The starting design is an antibody Fv set against a phage gp6-like head-tail connector protein from Alphaproteobacteria.

Target sequence: MPIDLSGQPLDELKQWLAVTTVQDDALLLRLLETAWQLCFQFTGVEASDWPSMDAGLRHGVIRHAAHQYRERDAGPSDHLPAAIAALWRPYRRMRL

Starting design: VH: EVQLVESGGGLVQPGGSLRLSCAASGFTLEEYEIHWVRQAPGKGLEWVASILAFNGDISYADSVKGRFTISADTSKNTAYLQMNSLRAEDTAVYYCARGTYVLVRSRNDFVPIFDYWGQGTLVTVSS VL: DIQMTQSPSSLSASVGDRVTITCRASQSIIYLLAWYQQKPGKAPKLLIYSADTLESGVPSRFSGSRSGTDFTLTISSLQPEDFATYYCQQLYGLPYTFGQGTKVEIK

Predicted complex (target, then binder):
């Protein structure tokens, strides 16, 4: 089930990027959805809503989406900065 | 565009000290692991130390613990290796490398890699 | 520490030969193994990560495989630019140890 990232998470991302317009909202929302998916892939933590997530998880999602926005003209990247991995690592479930 | 440039190598007497620098460009050093790897003349590669400036995580090889100190100055986008109590066996080319994670889709996993390396700087410990 | 035993220590081969280099880990490292190429006076260059994934820009004649704790780098048809020293590295746990290296020389 997709998490609704369009409210507070989008506002937080825009605040992080210092973006004050709505022209990129659709792009920013897609980047948040991708970052959320990567967070789940890395940690295995499931959440149904943004406010219930631990702060480290939320911070990593915002930071990753912001990183992708700043690098958007460089094309897709499979690389995850070590800082983001460090934010998520304490929450990581057992992996198979 | 991503570059790592080492400097500070040279000739030093046993028991002496030397500080190596790893200047990063094209990326924010704080967000990535920086690793020092050395190679004695005609020998293989040996991992020495690592730092993630973002959270201060630091690790050392047993062979250098207590003698070497890794650090970073994020305002200069540069990592350092302070080498004290140097010995002849510390003679090597010292490389810095960037550590990051890559999604490998076939494994549904993030895998660590060293994706960029500097050119190396030579440290010679000799009387 | 995890020991990486690399073999052979050197080999001689001709252009066009199939070359196989092996690395054995002293314990399970799952697939967390990288292969590097190093030419004299140069830094190592990443060829393969995750045991079998080619780094961007690396020719398709290079391949990697894993069987348990045994890892193999294969060059399907050796080219003049492939004469170099090759290293494996485990990235399962610190310290991130390397194999001793394999020097590939002209026959």
């Amino acid at each position: 089930m997709p998490i609704d990232l369009s409210g507070q998470p989008l506002d937080e991302l825009k605040q992080w990027l210092a973006v004050t317009t709505v022209q990129d909202d659709a792009l920013l929302l897609r980047l948040l959805e991708t970052a959320w998916q990567l967070c789940f892939q890395f940690t295995g933590v499931e959440a149904s809503d943004w406010p219930s997530m631990d702060a480290g998880l939320r911070h990593g999602v915002i930071r990753h989406a912001a990183h992708q926005y700043r690098e958007r003209d460089a094309g897709p990247s499979d690389h995850l900065p070590a800082a983001i991995a460090a934010l998520w690592r304490p929450y990581r479930r057992m992996r198979l | 565009e991503v570059q790592l440039v080492e400097s500070g190598g040279g000739l030093v007497q046993p028991g002496g000290s030397l500080r190596l620098s790893c200047a990063a460009s094209g990326f924010t050093l704080e967000e990535y692991e920086i690793h020092w790897v050395r190679q004695a003349p005609g020998k293989g590669l040996e991992w020495v130390a690592s730092i993630l400036a973002f959270n201060g995580d630091i690790s050392y090889a047993d062979s250098v613990k207590g003698r070497f100190t890794i650090s970073a100055d994020t305002s200069k986008n540069t990592a350092y290796l302070q080498m004290n109590s140097l010995r002849a066996e510390d003679t090597a080319v010292y490389y810095c490398a960037r550590g990051t994670y890559v999604l490998v889709r076939s494994r549904n996993d993030f895998v660590p890699i060293f994706d960029y390396w500097g050119q190396g700087t030579l440290v010679t410990v000799s009387s | 520490d995890i020991q990486m035993t690399q073999s052979p220590s050197s080999l001689s081969a001709s252009v066009g030969d199939r070359v196989t280099i092996t690395c054995r880990a002293s314990q399970s490292i799952i697939y967390l193994l990288a292969w590097y190429q190093q030419k004299p006076g140069k830094a190592p260059k990443l060829l393969i990560y995750s045991a079998d994934t080619l780094e961007s820009g690396v020719p398709s004649r290079f391949s990697g495989s894993r069987s348990g704790t045994d890892f193999t780098l294969t060059i399907s048809s050796l080219q003049p630019e492939d004469f170099a020293t090759y290293y494996c590295q485990q990235l399962y746990g610190l310290p991130y140890t390397f194999g001793q290296g394999t020097k590939v020389e002209i026959k």

All structures and binding effects here are computational estimates, still needing confirmation by experiment. Binder residues carry H: for the heavy chain or L: for the light chain, and target residues have no prefix. Numbering runs sequentially along each chain rather than following an antibody scheme.

The heavy chain makes the contacts. CDR-H1 and CDR-H2 gather around Ala82 and Ala83 on a target helix, with H:Glu31 forming a salt bridge to Arg63 nearby. CDR-H3 follows the stretch from Asp78 to Leu80, sets H:Phe110 against Leu38, Phe42 and Leu80, and pairs H:Asp109 with Arg92 and Arg95. This design is the first baseline, the best so far, against which a variant is judged.

## Variant 1: H:Leu52

Our model estimates that H:p.Leu52Arg greatly diminishes binding. In CDR-H2, leucine rests against Ala82 and Ala83. With arginine there is no reliable pose to inspect, but a long, charged side chain plausibly suits these small nonpolar residues poorly. Leucine stays.

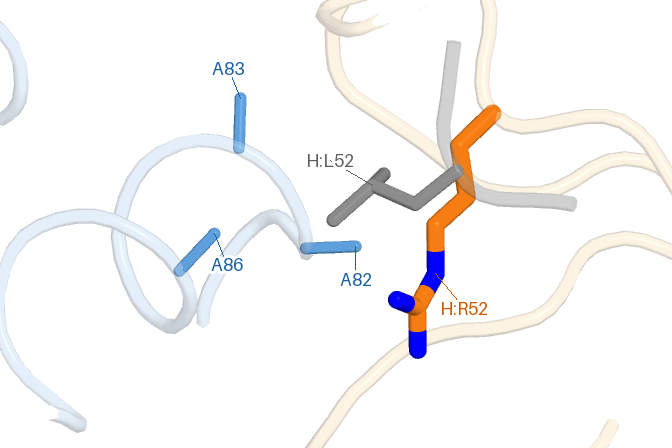
H:p.Leu52Arg near Ala82, Ala83 and Ala86, with the old side chain gray, the new one orange and target residues blue. Here and below, any dashes link polar atoms that lie close in one sampled model; a bond that most other predictions lack is treated as absent in the text.

## Variant 2: H:Phe54, H:Tyr101 and H:Asp115

H:p.Phe54Met, H:p.Tyr101Trp and H:p.Asp115Tyr together: a far worse predicted binder. In the baseline, H:Phe54 lies against Arg63, Ala83 and Leu87. H:Tyr101 touches Ala82 and Ala85 and hydrogen-bonds to Arg89 and the Leu80 backbone, while H:Asp115 hydrogen-bonds to His79. The variant cannot be placed with confidence, and no individual swap can be blamed. All are dropped.

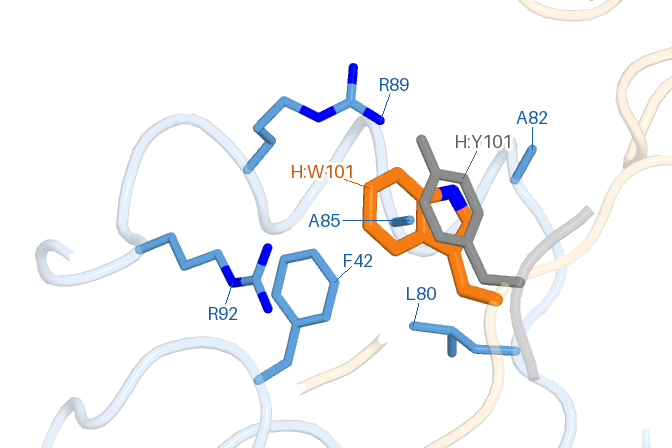
H:p.Tyr101Trp with Phe42, Leu80, Ala82, Ala85, Arg89 and Arg92.

## Variant 3: H:Tyr32

The complex bearing H:p.Tyr32Met is likely about as tight as the baseline's. Both side chains at this CDR-H1 position lean on Pro81, suggesting that a flexible nonpolar chain can cover the proline as adequately as a ring. Tyrosine remains.

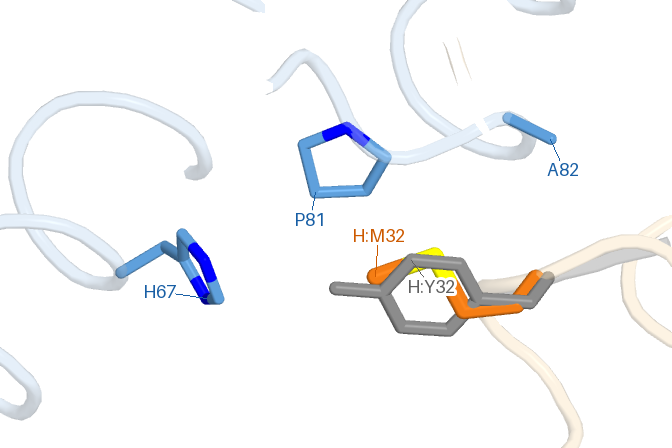
H:p.Tyr32Met beside His67, Pro81 and Ala82.

## Variant 4: H:Glu30, H:Phe54 and H:Thr100

With H:p.Glu30Arg, H:p.Phe54Tyr and H:p.Thr100Val, binding would probably be compromised. H:Glu30 only grazes Ala83, whereas its replacement brings positive charge close to Arg63. H:Tyr54 preserves the phenylalanine's contacts. H:Val100 still meets His79 but lacks threonine's hydroxyl for bonding to the Leu80 backbone. Charge repulsion is a reasonable suspect, though this variant cannot isolate it. The baseline stands.

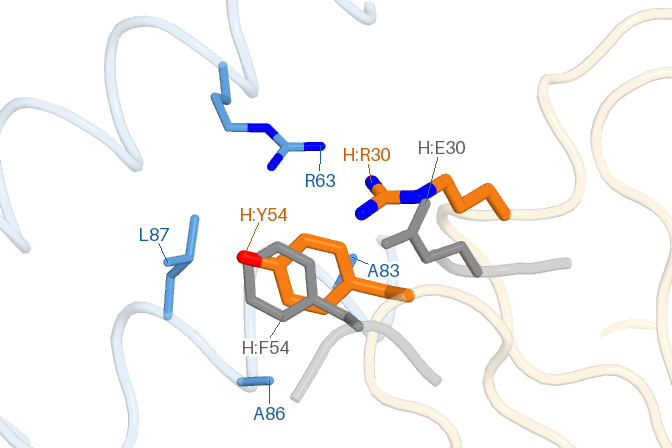
H:p.Phe54Tyr and H:p.Glu30Arg with Arg63, Ala83, Ala86 and Leu87.

## Variant 5: H:Glu31, H:Arg98 and H:Asp109

Checked in silico, H:p.Glu31Trp with H:p.Arg98Leu and H:p.Asp109Glu looks like a wash. Tryptophan gives up the Arg63 salt bridge but spreads over Arg63, His67, Pro81, Ala83 and Ile84, keeping the backbone hydrogen bonds to Ala82 and Ala83. H:Leu98 loses arginine's faint touch on His79, and H:Glu109 retains the bridges to Arg92 and Arg95.

Elsewhere, H:Thr28 gains a hydrogen bond to Glu71 and H:Asp115 stops packing against His79. Gains and losses may cancel, and none of the swaps is kept.

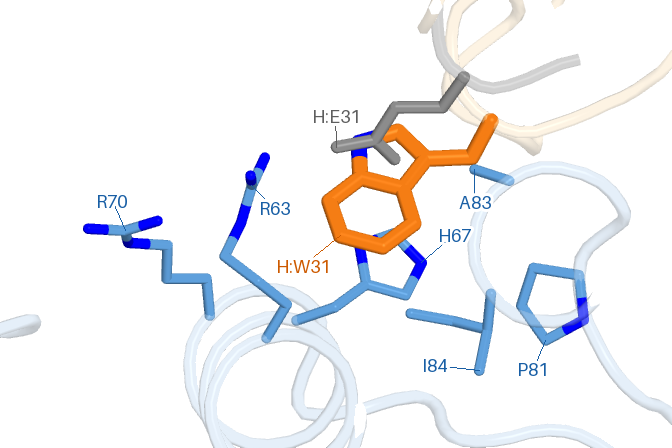
H:p.Glu31Trp among Arg63, His67, Arg70, Pro81, Ala83 and Ile84.

## Variant 6: H:Asn108

Our model estimates that H:p.Asn108Met leaves binding essentially unchanged. This CDR-H3 asparagine just brushes Gln41, and methionine finds no lasting partner, so its nonpolar surface apparently goes unused. The salt bridge from H:Arg105 to Asp78 also disappears without evident cost. The swap is set aside.

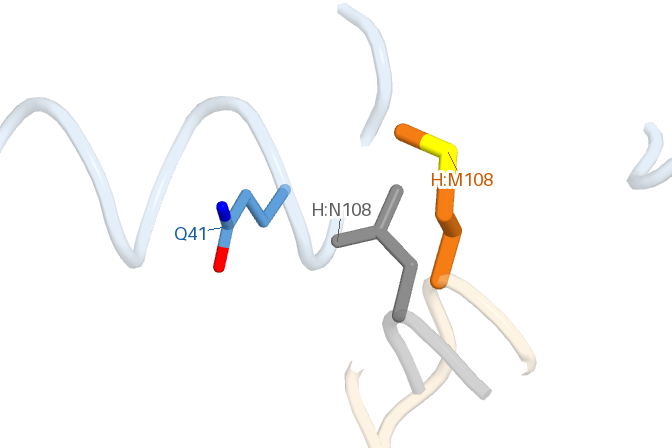
H:p.Asn108Met near Gln41.

## Variant 7: H:Glu31

H:p.Glu31Tyr: a better predicted binder. Tyrosine replaces the Arg63 salt bridge with a hydrogen bond and extends the packing from Ala83 to His67, Pro81 and Ile84. The backbone bonds to Ala82 and Ala83 survive. Nearby, H:Thr28 now hydrogen-bonds to Glu71 and H:Tyr32 to His67, although H:Arg105 lets go of Asp78.

The likely advantage is a ring that fills this site while still offering Arg63 a polar partner. Tryptophan covered similar ground without that bond, but its companion swaps cloud the comparison. This variant becomes the baseline.

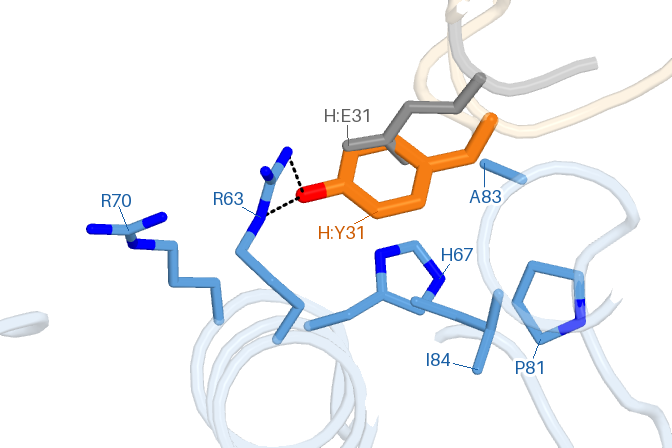
H:p.Glu31Tyr among Arg63, His67, Arg70, Pro81, Ala83 and Ile84.

## Variant 8: H:Leu52, H:Thr100 and H:Leu103

The complex bearing H:p.Leu52Tyr, H:p.Thr100Ala and H:p.Leu103Thr is likely far looser than the baseline's. The original residues supply packing on Ala82 and Ala83, a hydrogen bond to the Leu80 backbone, and backbone pairing with Asp78, respectively. No trustworthy pose emerges for the variant. As with arginine earlier, a larger residue at H:52 may crowd the helix, but the other swaps could also be responsible. None carries forward.

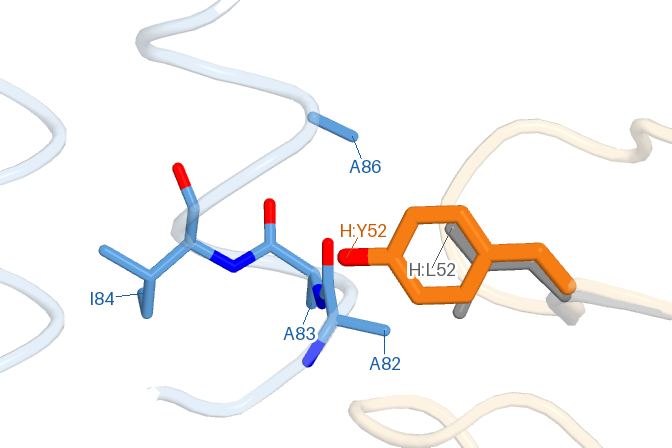
H:p.Leu52Tyr, laid onto the baseline's pose, with Ala82, Ala83, Ile84 and Ala86.

## Variant 9: H:Asn108

If H:p.Asn108Asp were made, binding would probably stay much the same. Asparagine has no persistent contact in this baseline, while aspartate engages Arg95 through a salt bridge and a backbone hydrogen bond. The charges match, but pairs at a protein's surface often gain little because water competes for them. The baseline keeps asparagine.

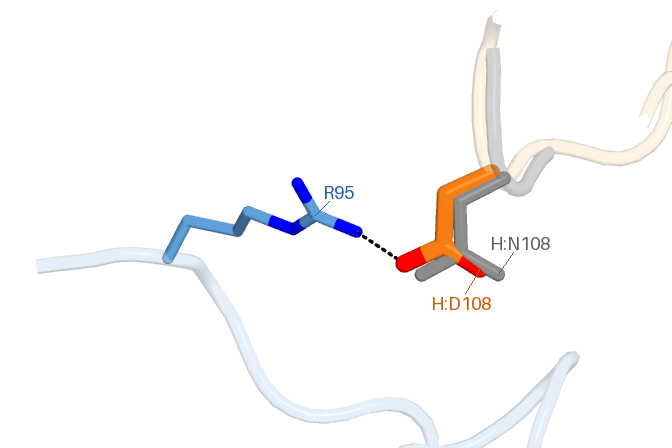
H:p.Asn108Asp beside Arg95.

## Variant 10: H:Phe27

Checked in silico, H:p.Phe27Leu looks neutral. Either residue at this CDR-H1 position only skims Glu71, so the ring seems dispensable. Around it, H:Tyr32 settles against His67 and H:Arg105 regains Asp78, while H:Phe54 moves off Arg63. The baseline is unchanged.

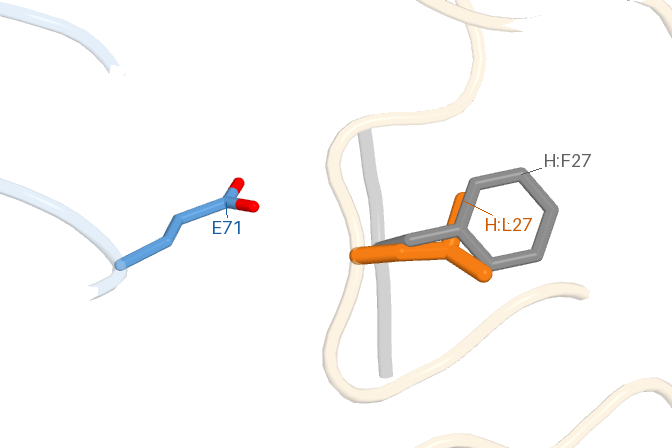
H:p.Phe27Leu near Glu71.

## Variant 11: H:Val102

Our model estimates that H:p.Val102Ala makes little difference to binding. Valine in CDR-H3 rests on His79, which the shorter alanine scarcely reaches. That contact evidently contributes little, but trimming it brings no benefit either, so valine stays.

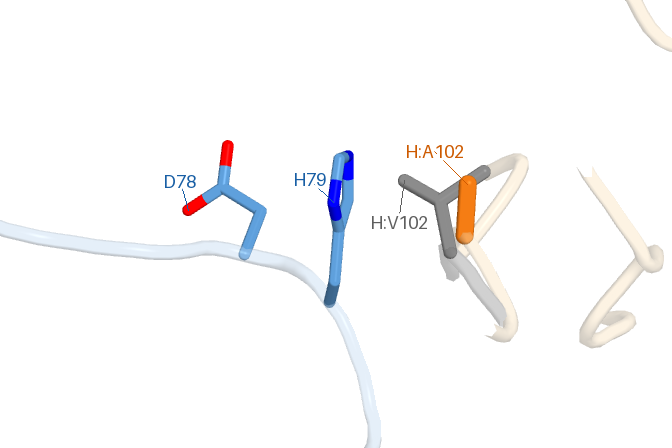
H:p.Val102Ala with Asp78 and His79.

## Variant 12: H:Thr100

H:p.Thr100Val, now alone: no real change in predicted binding. Valine has much the same shape as threonine and trades the hydrogen bond to the Leu80 backbone for packing on His79. H:Val2 also reaches Ala74, and H:Tyr32 packs against His67. This even exchange points toward the other swaps as the trouble in variant 4, although that baseline differed. Threonine is retained.

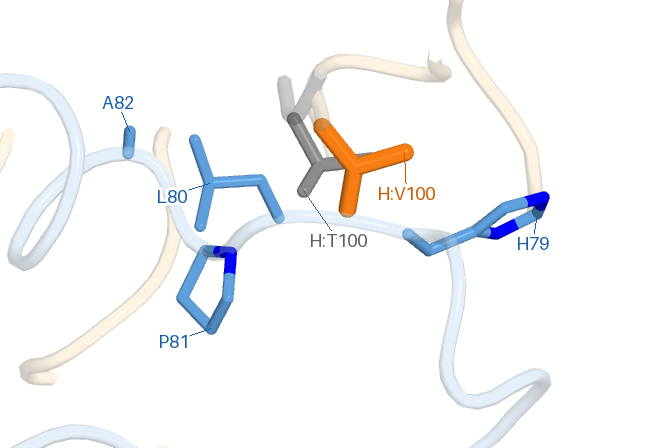
H:p.Thr100Val along His79, Leu80, Pro81 and Ala82.

## Variant 13: H:Asp109

The complex bearing H:p.Asp109Pro is likely looser than the baseline's. The salt bridges to Arg92 and Arg95 vanish, leaving only a glancing contact with Arg92, and new packing of H:Leu103 on Gln41 does not compensate. Since glutamate preserved both bridges in variant 5, lost charge is a plausible cause, though proline may also constrain CDR-H3. Aspartate stays.

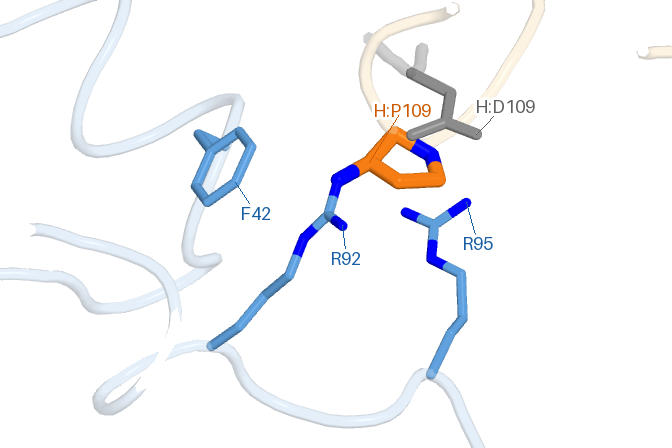
H:p.Asp109Pro with Phe42, Arg92 and Arg95.

## Variant 14: H:Tyr31

If H:p.Tyr31Val were made, binding would probably suffer. Valine keeps the backbone bonds and still touches Pro81 and Ala83, but it cannot reach His67 or Ile84, or hydrogen-bond to Arg63. Nonpolar character alone seems insufficient here, with reach and a polar tip the likely missing features. Tyrosine is kept.

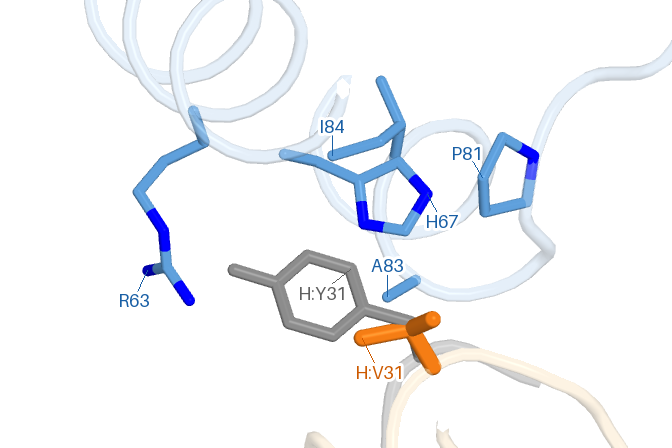
H:p.Tyr31Val among Arg63, His67, Pro81, Ala83 and Ile84.

## Variant 15: H:Glu30

Checked in silico, H:p.Glu30Trp looks like a downgrade. Glutamate hardly touches Ala83, whereas tryptophan lies against Arg63. H:Phe54 shifts from Arg63 toward Ala86, and packing appears between H:Val2 and Ala74 and between H:Tyr32 and His67.

The added contacts do not explain the loss. Both replacements tried here remove a negative charge near Arg63 and add bulk, and either change could matter. Glutamate remains.

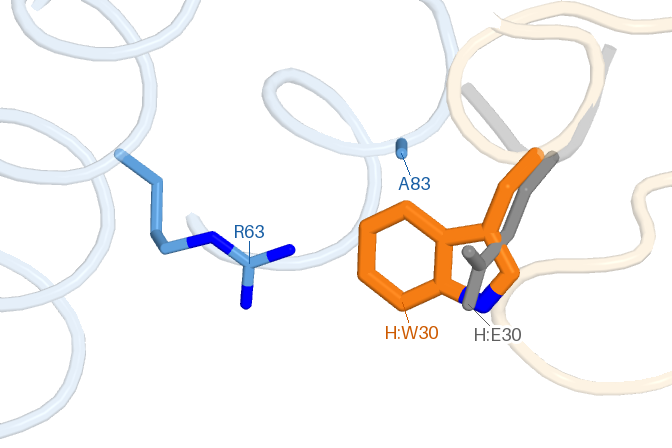
H:p.Glu30Trp near Arg63 and Ala83.

## Variant 16: H:Phe110

Our model estimates that H:p.Phe110Met leaves binding about level. Methionine takes over the ring's packing on Leu38, Gln41, Phe42 and Leu80 and adds a backbone hydrogen bond to Arg92. H:Tyr101 gains Phe42, H:Leu103 gains Gln41 and H:Arg105 recovers Asp78, while H:Tyr32 loses its bond to His67. This patch seems to accept nonpolar bulk whether aromatic or not. Phenylalanine stays.

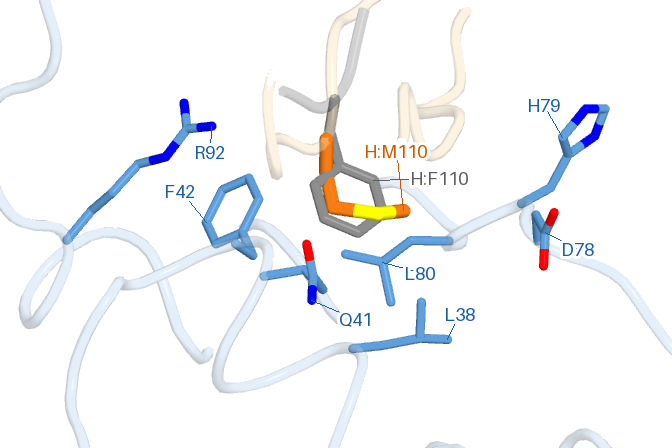
H:p.Phe110Met with Leu38, Gln41, Phe42, Asp78, His79, Leu80 and Arg92.

## Variant 17: H:Phe27, H:Thr100 and H:Asn108

H:p.Phe27Leu, H:p.Thr100Val and H:p.Asn108Asp together: a better predicted binder. H:Leu27 loses the marginal touch on Glu71, and H:Val100 exchanges the Leu80 hydrogen bond for packing on His79. H:Asp108 adds its salt bridge and backbone bond to Arg95, and H:Tyr32 packs against His67.

Each swap was roughly neutral alone on this same baseline. Small benefits may be adding up, but the credit belongs to the combination, which becomes the new baseline.

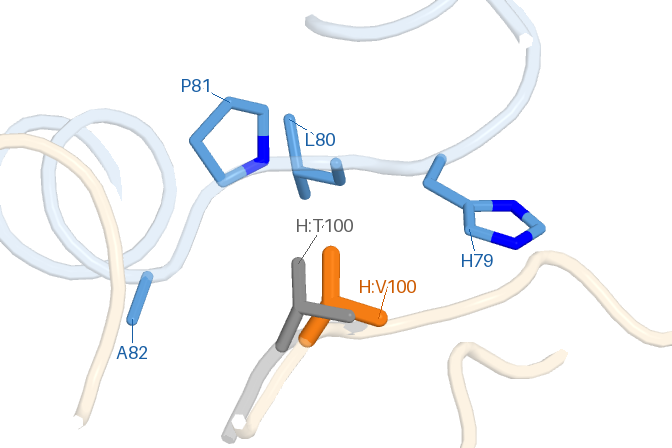
H:p.Thr100Val with His79, Leu80, Pro81 and Ala82.

## Variant 18: H:Val100

The complex bearing H:p.Val100Leu is likely no different in strength from the baseline's. Leucine meets His79 just as valine does, and H:Leu103 recovers its backbone pairing with Asp78. The longer side chain finds no new partner, which may be why it adds nothing. Valine is kept.

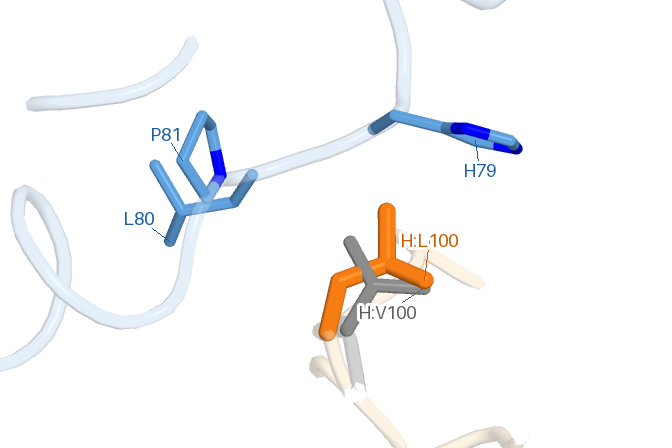
H:p.Val100Leu beside His79, Leu80 and Pro81.

## The resulting design

Variant 17 is the best overall, carrying H:p.Phe27Leu, H:p.Glu31Tyr, H:p.Thr100Val and H:p.Asn108Asp. It is predicted to bind far better than the starting design, with moderate confidence in the modelled interface.

Final design: VH: EVQLVESGGGLVQPGGSLRLSCAASGLTLEYYEIHWVRQAPGKGLEWVASILAFNGDISYADSVKGRFTISADTSKNTAYLQMNSLRAEDTAVYYCARGVYVLVRSRDDFVPIFDYWGQGTLVTVSS VL: DIQMTQSPSSLSASVGDRVTITCRASQSIIYLLAWYQQKPGKAPKLLIYSADTLESGVPSRFSGSRSGTDFTLTISSLQPEDFATYYCQQLYGLPYTFGQGTKVEIK

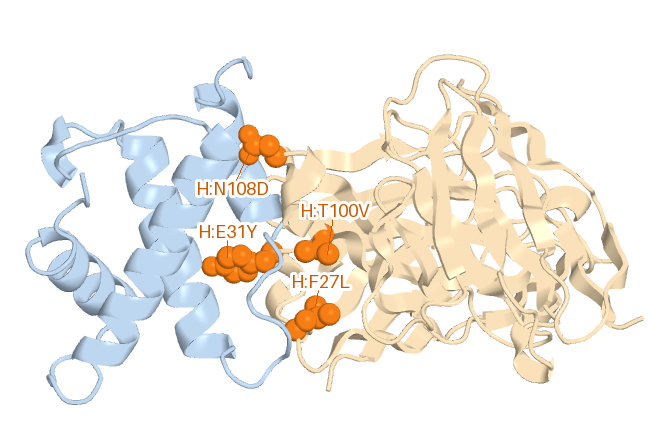
The whole final complex, with the target pale blue, the binder pale orange and side chains that differ from the start as orange spheres.

## What the target wants

The predictions favor a long aromatic side chain with a polar tip at H:31, where tyrosine covers His67, Pro81, Ala83 and Ile84 and hydrogen-bonds to Arg63. They support keeping leucine at H:52 against Ala82 and Ala83. H:Phe54 and H:Tyr101 complete the packing on that helix, although neither was varied alone.

In CDR-H3, they favor an acid at H:109 facing Arg92 and a sizeable nonpolar residue, phenylalanine or methionine, at H:110 against Leu38, Phe42 and Leu80. Aspartate at H:108 pairs with Arg95, but its predicted benefit shows only alongside H:Leu27 and H:Val100. H:32, H:100 and H:102 tolerate modest changes.

The predictions argue against arginine and possibly other large residues at H:52, a short side chain at H:31, proline at H:109, and bulky or positive replacements for H:Glu30 near Arg63.